The target is a plasmid stabilization system protein from Archaeoglobaceae.

Target sequence: MNEVLLHKRVVKFLDKLDKRRKESILKVLKSLENFPLIRADIKKIGNRTYRMRTGDLRIIFDYIKDEDKIFVKLVDFRGKVYKKM

Starting nanobody, numbered sequentially like the target: QVQLQESGGGLVQAGGSLRLSCAASGNIDRGSTMGWYRQAPGKERELVASIAYFGFTNYADSVKGRFTISRDNAKNTVYLQMNSLKPEDTAVYYCAAANYTLISSRPPRESDFDYWGQGTQVTVSS

Backbone model:
Amino acid sequence: MNEVLLHKRVVKFLDKLDKRRKESILKVLKSLENFPLIRADIKKIGNRTYRMRTGDLRIIFDYIKDEDKIFVKLVDFRGKVYKKM
Amino acid sequence: QVQLQESGGGLVQAGGSLRLSCAASGNIDRGSTMGWYRQAPGKERELVASIAYFGFTNYADSVKGRFTISRDNAKNTVYLQMNSLKPEDTAVYYCAAANYTLISSRPPRESDFDYWGQGTQVTVSS
């Protein structure tokens, strides 16, 4: 079972959301404890980097297999093509 | 860039109480995980308590019900209230902080912490 760690920018993103939405997203992120044994729309996009799509969200995370560690780097709304602000 | 300064250690009789403080300087986010570790002579350093964003706390089994971790965001300070102290609580206590917030069910690993204080001695006499 993986450790799941959130980058500071992910915490900031979550803090801007209402309570219900924040709790919903946290549940999704916590499910990464069971990666890669989860059913989700996940694609490997780099050496250890993955993209998960769920609802209107895009989640970018690193999987460090030899340490059983997930490091969530970014959460944003899908379809953003400009720099996030 | 983050510096951690512990205070509140000292000599106390068994059954007594101490309150440890750890002031963080620099740009530490309230979302960061902070914790207290301790190391007794001849033993490996062990987690005592941690406090993470979203309400997660973890305690070593040996301190549950006796110790309480808390954080004052306005002062950027984490506290460890230690009650009903026992001689086996004797150790150097270290404050630690991570750049990340943990949301997993398991306790944080020592390697998750990026910043460490110098330590403060707690001695509990029988």

All structures and binding outcomes here were predicted by computation, not measured.

## Candidate 1

Isoleucine in place of the binder's Leu102 and glutamate in place of Arg106, both in CDR3, raised predicted affinity. Residue 102 shifted from target Leu5 to Glu3. Residue 106 left Glu3 and lost its hydrogen bond to target Met1, while binder Arg109 gained contacts with target Asp68 and Lys69, perhaps compensating. This became the baseline.

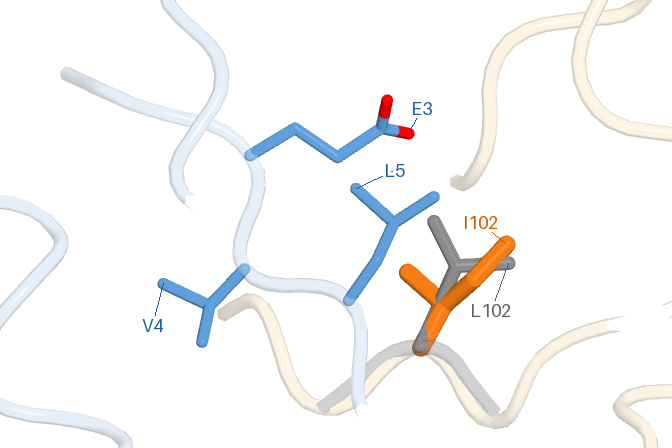
Isoleucine in place of Leu102 near Glu3, Val4 and Leu5, with the old side chain gray, the new orange and target residues blue. These views use one predicted model apiece and draw its polar contacts as dashes; the text goes by what most predictions agree on, which may be fewer bonds.

## Candidate 2

With tryptophan in place of Tyr100 and leucine in place of Thr101, in CDR3, the modelled interface deteriorated. Trp100 added target Leu6 and His7 to its neighbours, and Leu101 reached target Val11, though binder Phe56 left target Lys30. Broader contact did not help, and the baseline stayed.

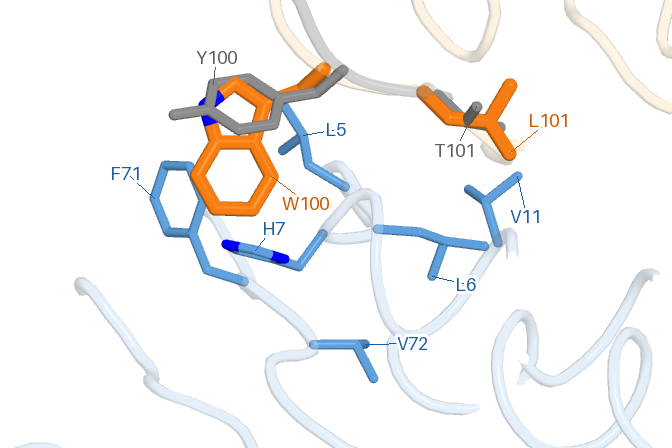
Tryptophan at 100 and leucine at 101 beside target Leu5, Leu6, His7, Val11 and Phe71.

## Candidate 3

Leucine in place of both Ser32 (CDR1) and Thr101 scored above the baseline. Ser32 had made no lasting contact, whereas Leu32 lay against Lys8 and Val11 in a target helix. Leu101 also reached Val11 and kept its backbone hydrogen bond to target Leu6. Covering this nonpolar surface probably helped, and both edits were carried forward.

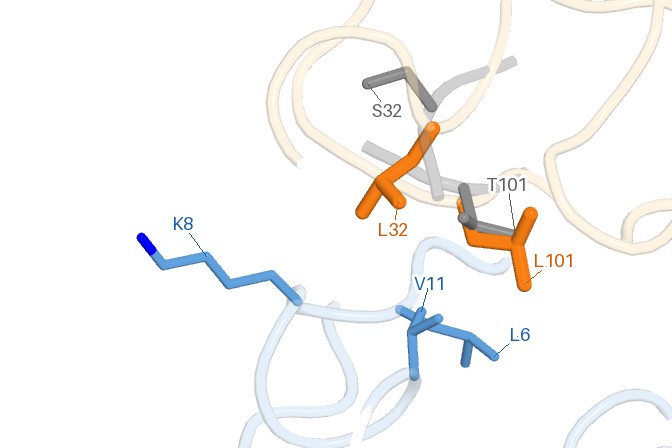
Leucines at 32 and 101 around target Leu6, Lys8 and Val11.

## Candidate 4

Isoleucine in place of Leu101, with proline in place of Ser105 in CDR3, was far less likely to bind, by the model. No reliable complex emerged. Ser105 had hydrogen-bonded to target Lys30 and Glu33, and proline lacks both its hydroxyl and its backbone NH, though isoleucine may also have contributed. Neither edit was kept.

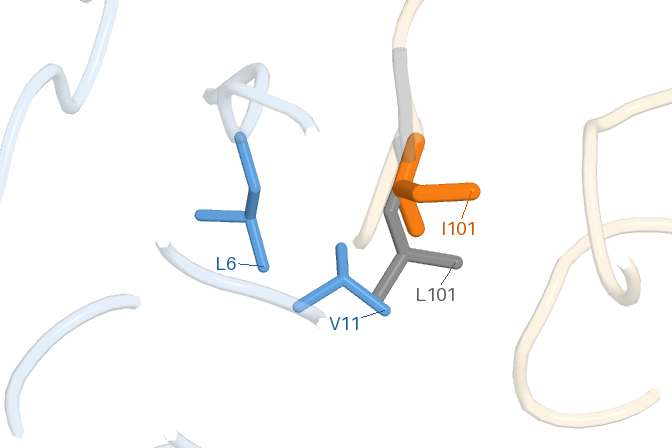
Isoleucine in place of Leu101 near target Leu6 and Val11.

## Candidate 5

Phenylalanine in place of Tyr53 (CDR2) and histidine in place of Ser104 (CDR3) ranked far lower. Phe53 still touched target Val11 and Asp15 but had no hydroxyl to bond with Asp15. His104 lost serine's hydrogen bond to the target's Val4 backbone. Either loss could explain the rejection.

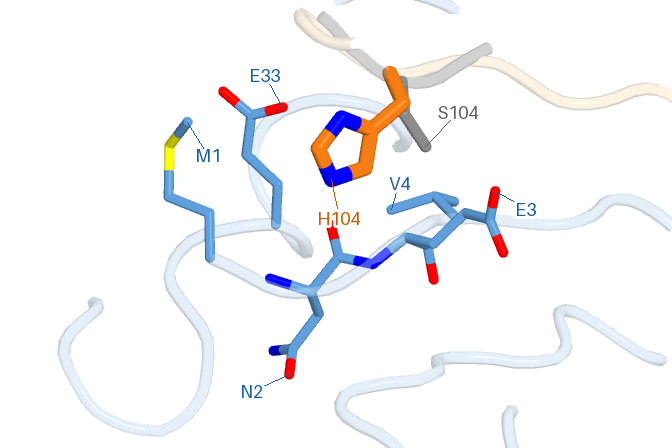
Histidine in place of Ser104 near target Glu3, Val4 and Glu33.

## Candidate 6

Predicted affinity fell sharply with alanine in place of Tyr100 and valine in place of Ile103 (CDR3). Tyrosine had covered target Leu5, Leu6, His7 and Phe71; alanine reached only Leu5. Valine held target Val4 and Leu6 but fell short of Leu29 and Lys30. Both discarded edits probably left nonpolar surface uncovered.

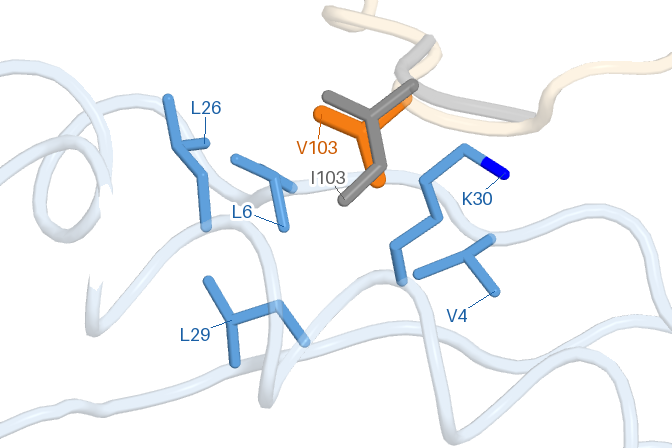
Valine in place of Ile103 among target Val4, Leu6, Leu29 and Lys30.

## Candidate 7

Phenylalanine in place of Tyr100 and tyrosine in place of Ser104 scored far below the baseline. The model could not place this nanobody convincingly. The first edit removed only a hydroxyl, while the second put a ring where serine had bonded to target Val4, making crowding plausible. Both were dropped.

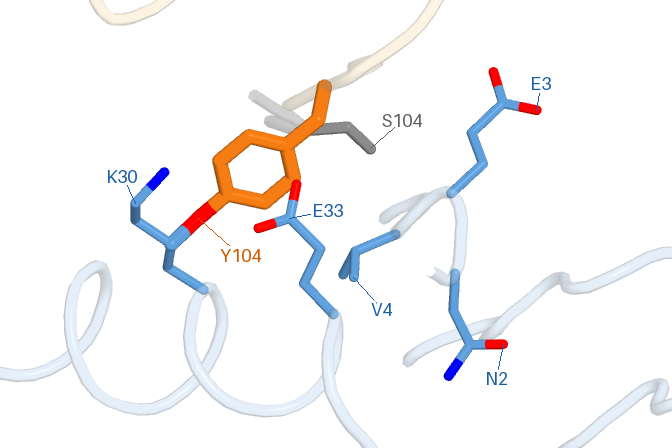
Tyrosine in place of Ser104 near target Glu3, Val4 and Glu33.

## Candidate 8

Leucine in place of Phe56 (CDR2) and lysine in place of Ile102 ranked much lower, without a trustworthy pose. Phe56 had touched target Leu26, and Ile102 target Glu3 and Leu5. A charge beside Leu5 may have been costly, but the edits could not be separated. The baseline stood.

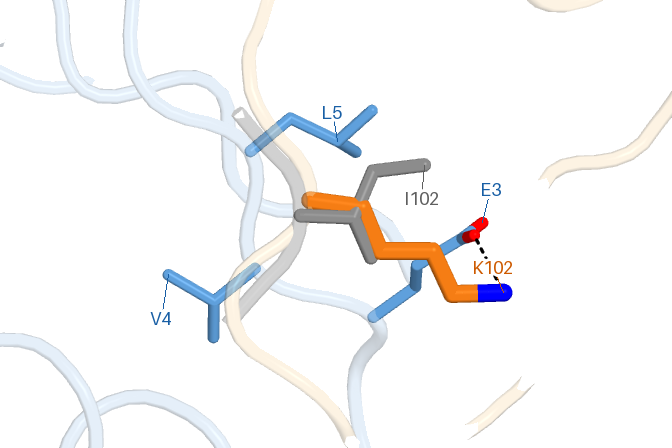
Lysine in place of Ile102 beside target Glu3, Val4 and Leu5.

## Candidate 9

Alanine in place of Phe56 and leucine in place of Ile103 left predicted affinity essentially unchanged. Ala56 lost target Leu26, but Leu103 picked it up while keeping isoleucine's contacts. The ring at 56 seemed dispensable, at least in this pairing. Neither edit was adopted.

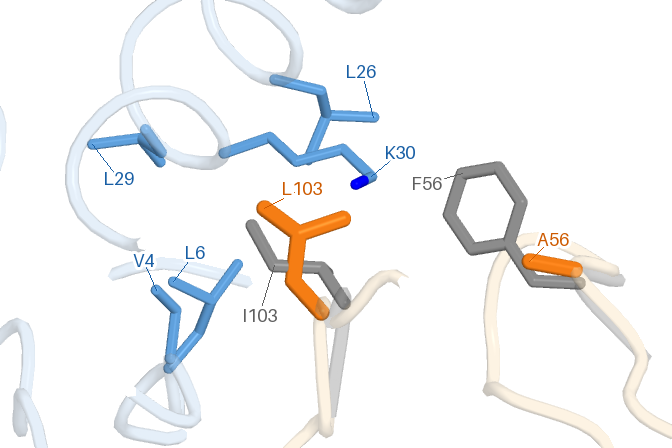
Alanine at 56 and leucine at 103 with target Val4, Leu6, Leu26, Leu29 and Lys30.

## Candidate 10

With phenylalanine in place of Leu101 and aspartate in place of Ser104, the nanobody was much less likely to bind, by the model. Its placement was uncertain. Aspartate may have been repelled by target Glu3, or the ring may have crowded target Leu6 and Val11. Both edits were set aside.

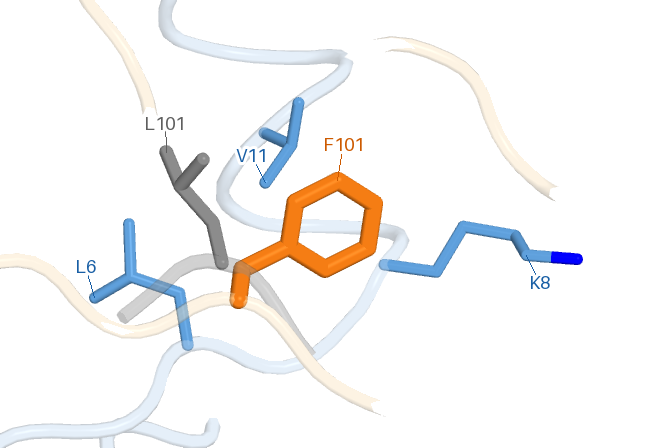
Phenylalanine in place of Leu101 near target Leu6, Lys8 and Val11.

## Candidate 11

Leucine in place of Phe54 (CDR2) and phenylalanine in place of Ser104 fell far below the baseline in rank, with no dependable pose. Phe54 had spanned target Val11, Leu14, Asp15 and Lys22, a surface leucine might cover poorly, and position 104 had again lost its small, hydrogen-bonding serine. Neither was retained.

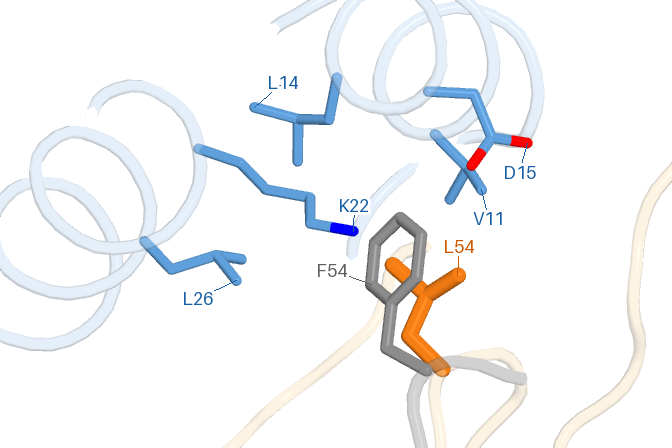
Leucine in place of Phe54, overlaid on the earlier pose, near target Val11, Leu14, Asp15 and Lys22.

## Candidate 12

The modelled interface deteriorated severely with histidine in place of Asp29 (CDR1) and glutamate in place of Asp112 (CDR3). Their respective salt bridges to target Lys12 and Lys69 vanished, and Glu112 remained near the like-charged target Glu3. Binder Leu32 also lost its contacts. Keeping the charge at 112 had not preserved its pairing, and the baseline held.

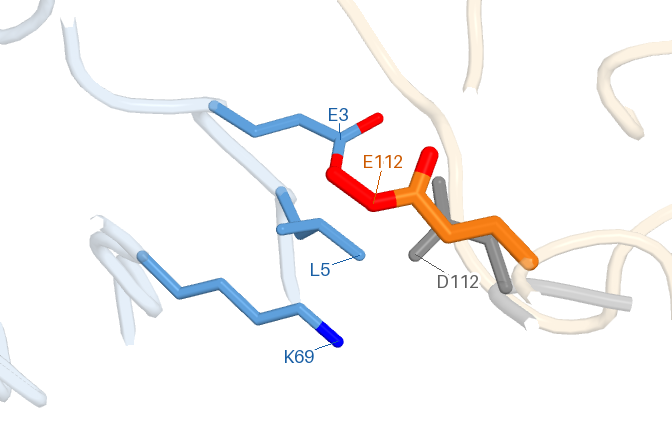
Glutamate in place of Asp112 near target Glu3, Leu5 and Lys69.

## Candidate 13

Arginine in place of Asn99 (CDR3) and aspartate in place of Leu101 scored about level with the baseline. Residue 99 made no stable contact in either form. Asp101 kept the backbone bond to target Leu6 but lost leucine's packing, and binder Leu32 disengaged. New contacts from binder Phe54, Phe56 and Ile103 may have compensated. The baseline was retained.

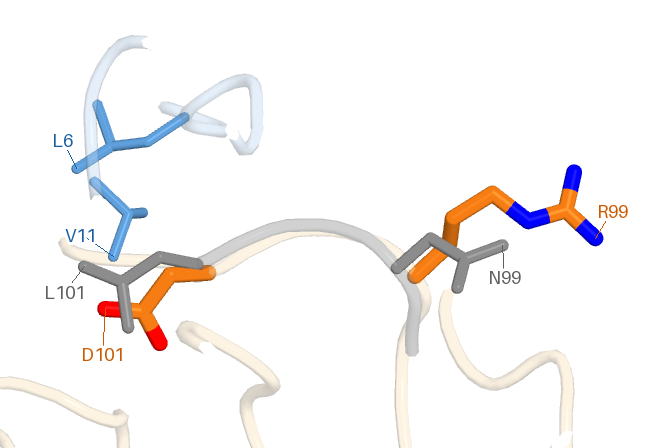
Arginine at 99 and aspartate at 101, with target Leu6 and Val11.

## Candidate 14

Leucine in place of Phe54 and glycine in place of Ser105 gave much lower predicted affinity. Leu54 traded the ring's broad contact for target Leu26 alone. Gly105 kept the backbone bond to target Glu33 but lost the side-chain bonds to Lys30 and Glu33. Binder Ser104 also released target Val4, suggesting a loosened loop. Both edits were discarded.

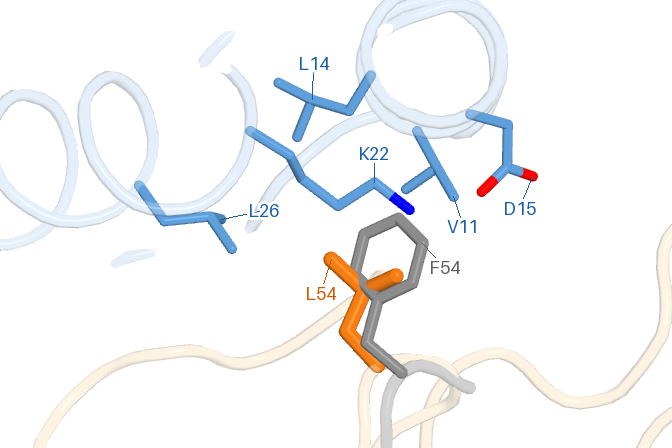
Leucine in place of Phe54 among target Val11, Leu14, Asp15, Lys22 and Leu26.

## Candidate 15

Glycine in place of Tyr100, with valine in place of Ile103, ranked far lower and yielded no credible complex. As in candidate 6, side chains that had covered the target's Leu5 strand and reached its Leu29 were cut back, and glycine may have added flexibility. The baseline remained.

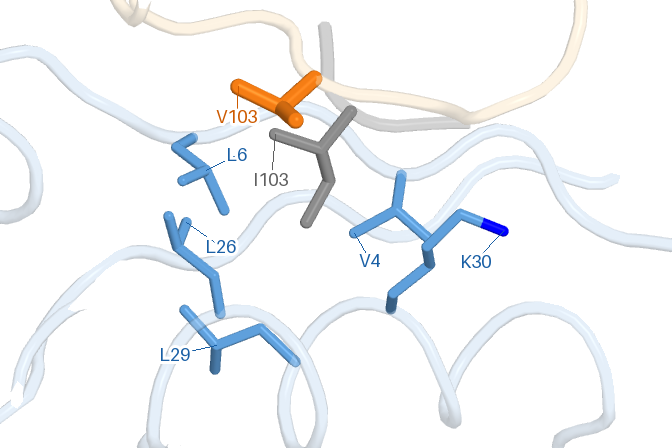
Valine in place of Ile103, overlaid on the earlier pose, near target Val4, Leu6 and Leu29.

## Candidate 16

Isoleucine in place of Tyr53 and valine in place of Ile103 scored well below the baseline. Ile53 only grazed target Val11 and lost Asp15, while Val103 again missed target Leu29 and Lys30. Valine's repeated poor showing suggested it was too short, though it was never tested alone. Both were rejected.

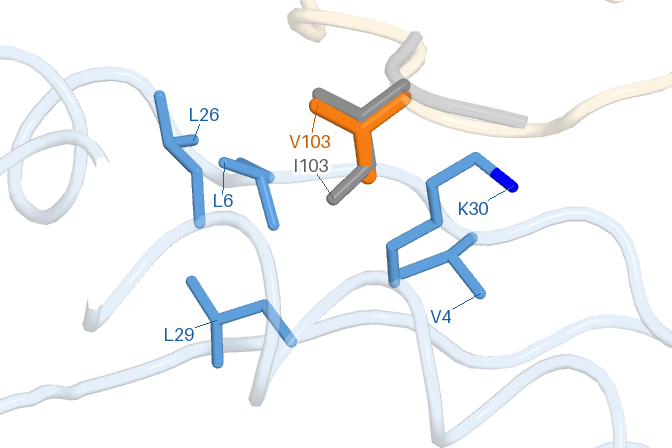
Valine in place of Ile103 near target Val4, Leu6, Leu29 and Lys30.

## Candidate 17

With lysine in place of Tyr53 and isoleucine in place of Phe56, the modelled interface improved. Lys53 gave up target Val11 but replaced tyrosine's hydrogen bond to Asp15 with a salt bridge. Ile56 lost target Leu26 and found no steady partner, so the charge pair was the likelier, though unproven, cause. This became the baseline.

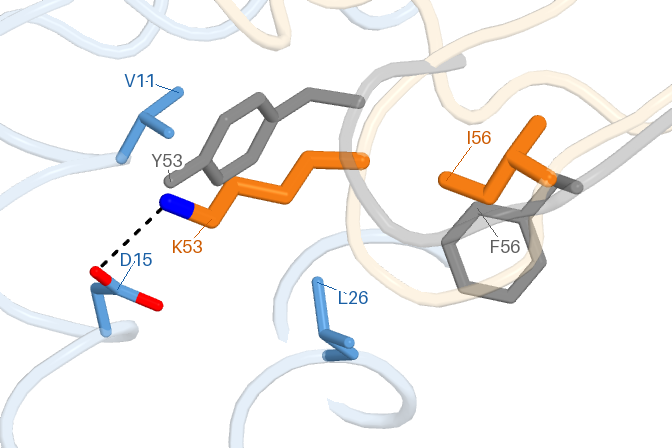
Lysine at 53 and isoleucine at 56 with target Val11, Asp15 and Leu26.

## Candidate 18

Tyrosine in place of Lys53 and tryptophan in place of Tyr100 lowered predicted affinity greatly. The salt bridge to target Asp15 reverted to a hydrogen bond, and Trp100 reached nothing new. Binder Phe54 lost Asp15, and binder Arg109 its backbone bond to target Glu3, perhaps through displacement by the larger ring. Neither edit was kept.

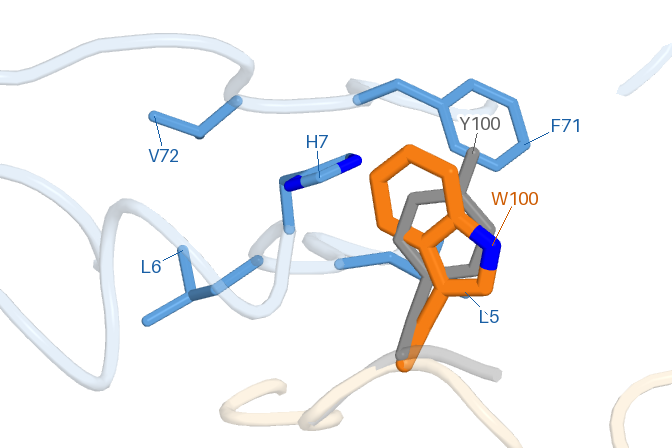
Tryptophan in place of Tyr100 against target Leu5, Leu6, His7 and Phe71.

## What the predictions favor

Candidate 17 was the best overall and ranked far above the start, with a confidently modelled interface. It carried Leu32, Lys53, Ile56, Leu101, Ile102 and Glu106.

Final sequence: QVQLQESGGGLVQAGGSLRLSCAASGNIDRGLTMGWYRQAPGKERELVASIAKFGITNYADSVKGRFTISRDNAKNTVYLQMNSLKPEDTAVYYCAAANYLIISSEPPRESDFDYWGQGTQVTVSS

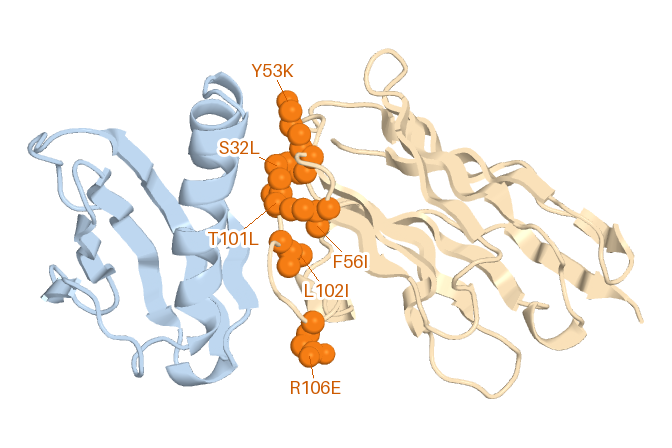
The final complex, with the target pale blue, the binder pale orange and changed side chains as orange spheres.

Because edits came in pairs, individual preferences remained inferences. The predictions favored a CDR3 running along the target's Val4 to Leu6 strand, secured by backbone hydrogen bonds from binder residues 101 and 103. Around these they favored tyrosine at 100, isoleucine or leucine at 103 to reach target Leu29, and serines at 104 and 105 for hydrogen bonding.

Against the target's Lys8 to Asp15 helix, they favored leucine at binder position 32, alongside Leu101, with phenylalanine at 54 and lysine at 53 facing Asp15. Binder Asp29, Arg109 and Asp112 paired with target Lys8, Glu3 and Lys69 in the final model. Position 56 appeared to need no ring.

The combinations to avoid, by the model, included those that replaced Tyr100, Ser104 or Ser105, shortened Phe54 or Ile103, put lysine at 102, disrupted the aspartates' salt bridges, or left target Asp15 without a polar partner.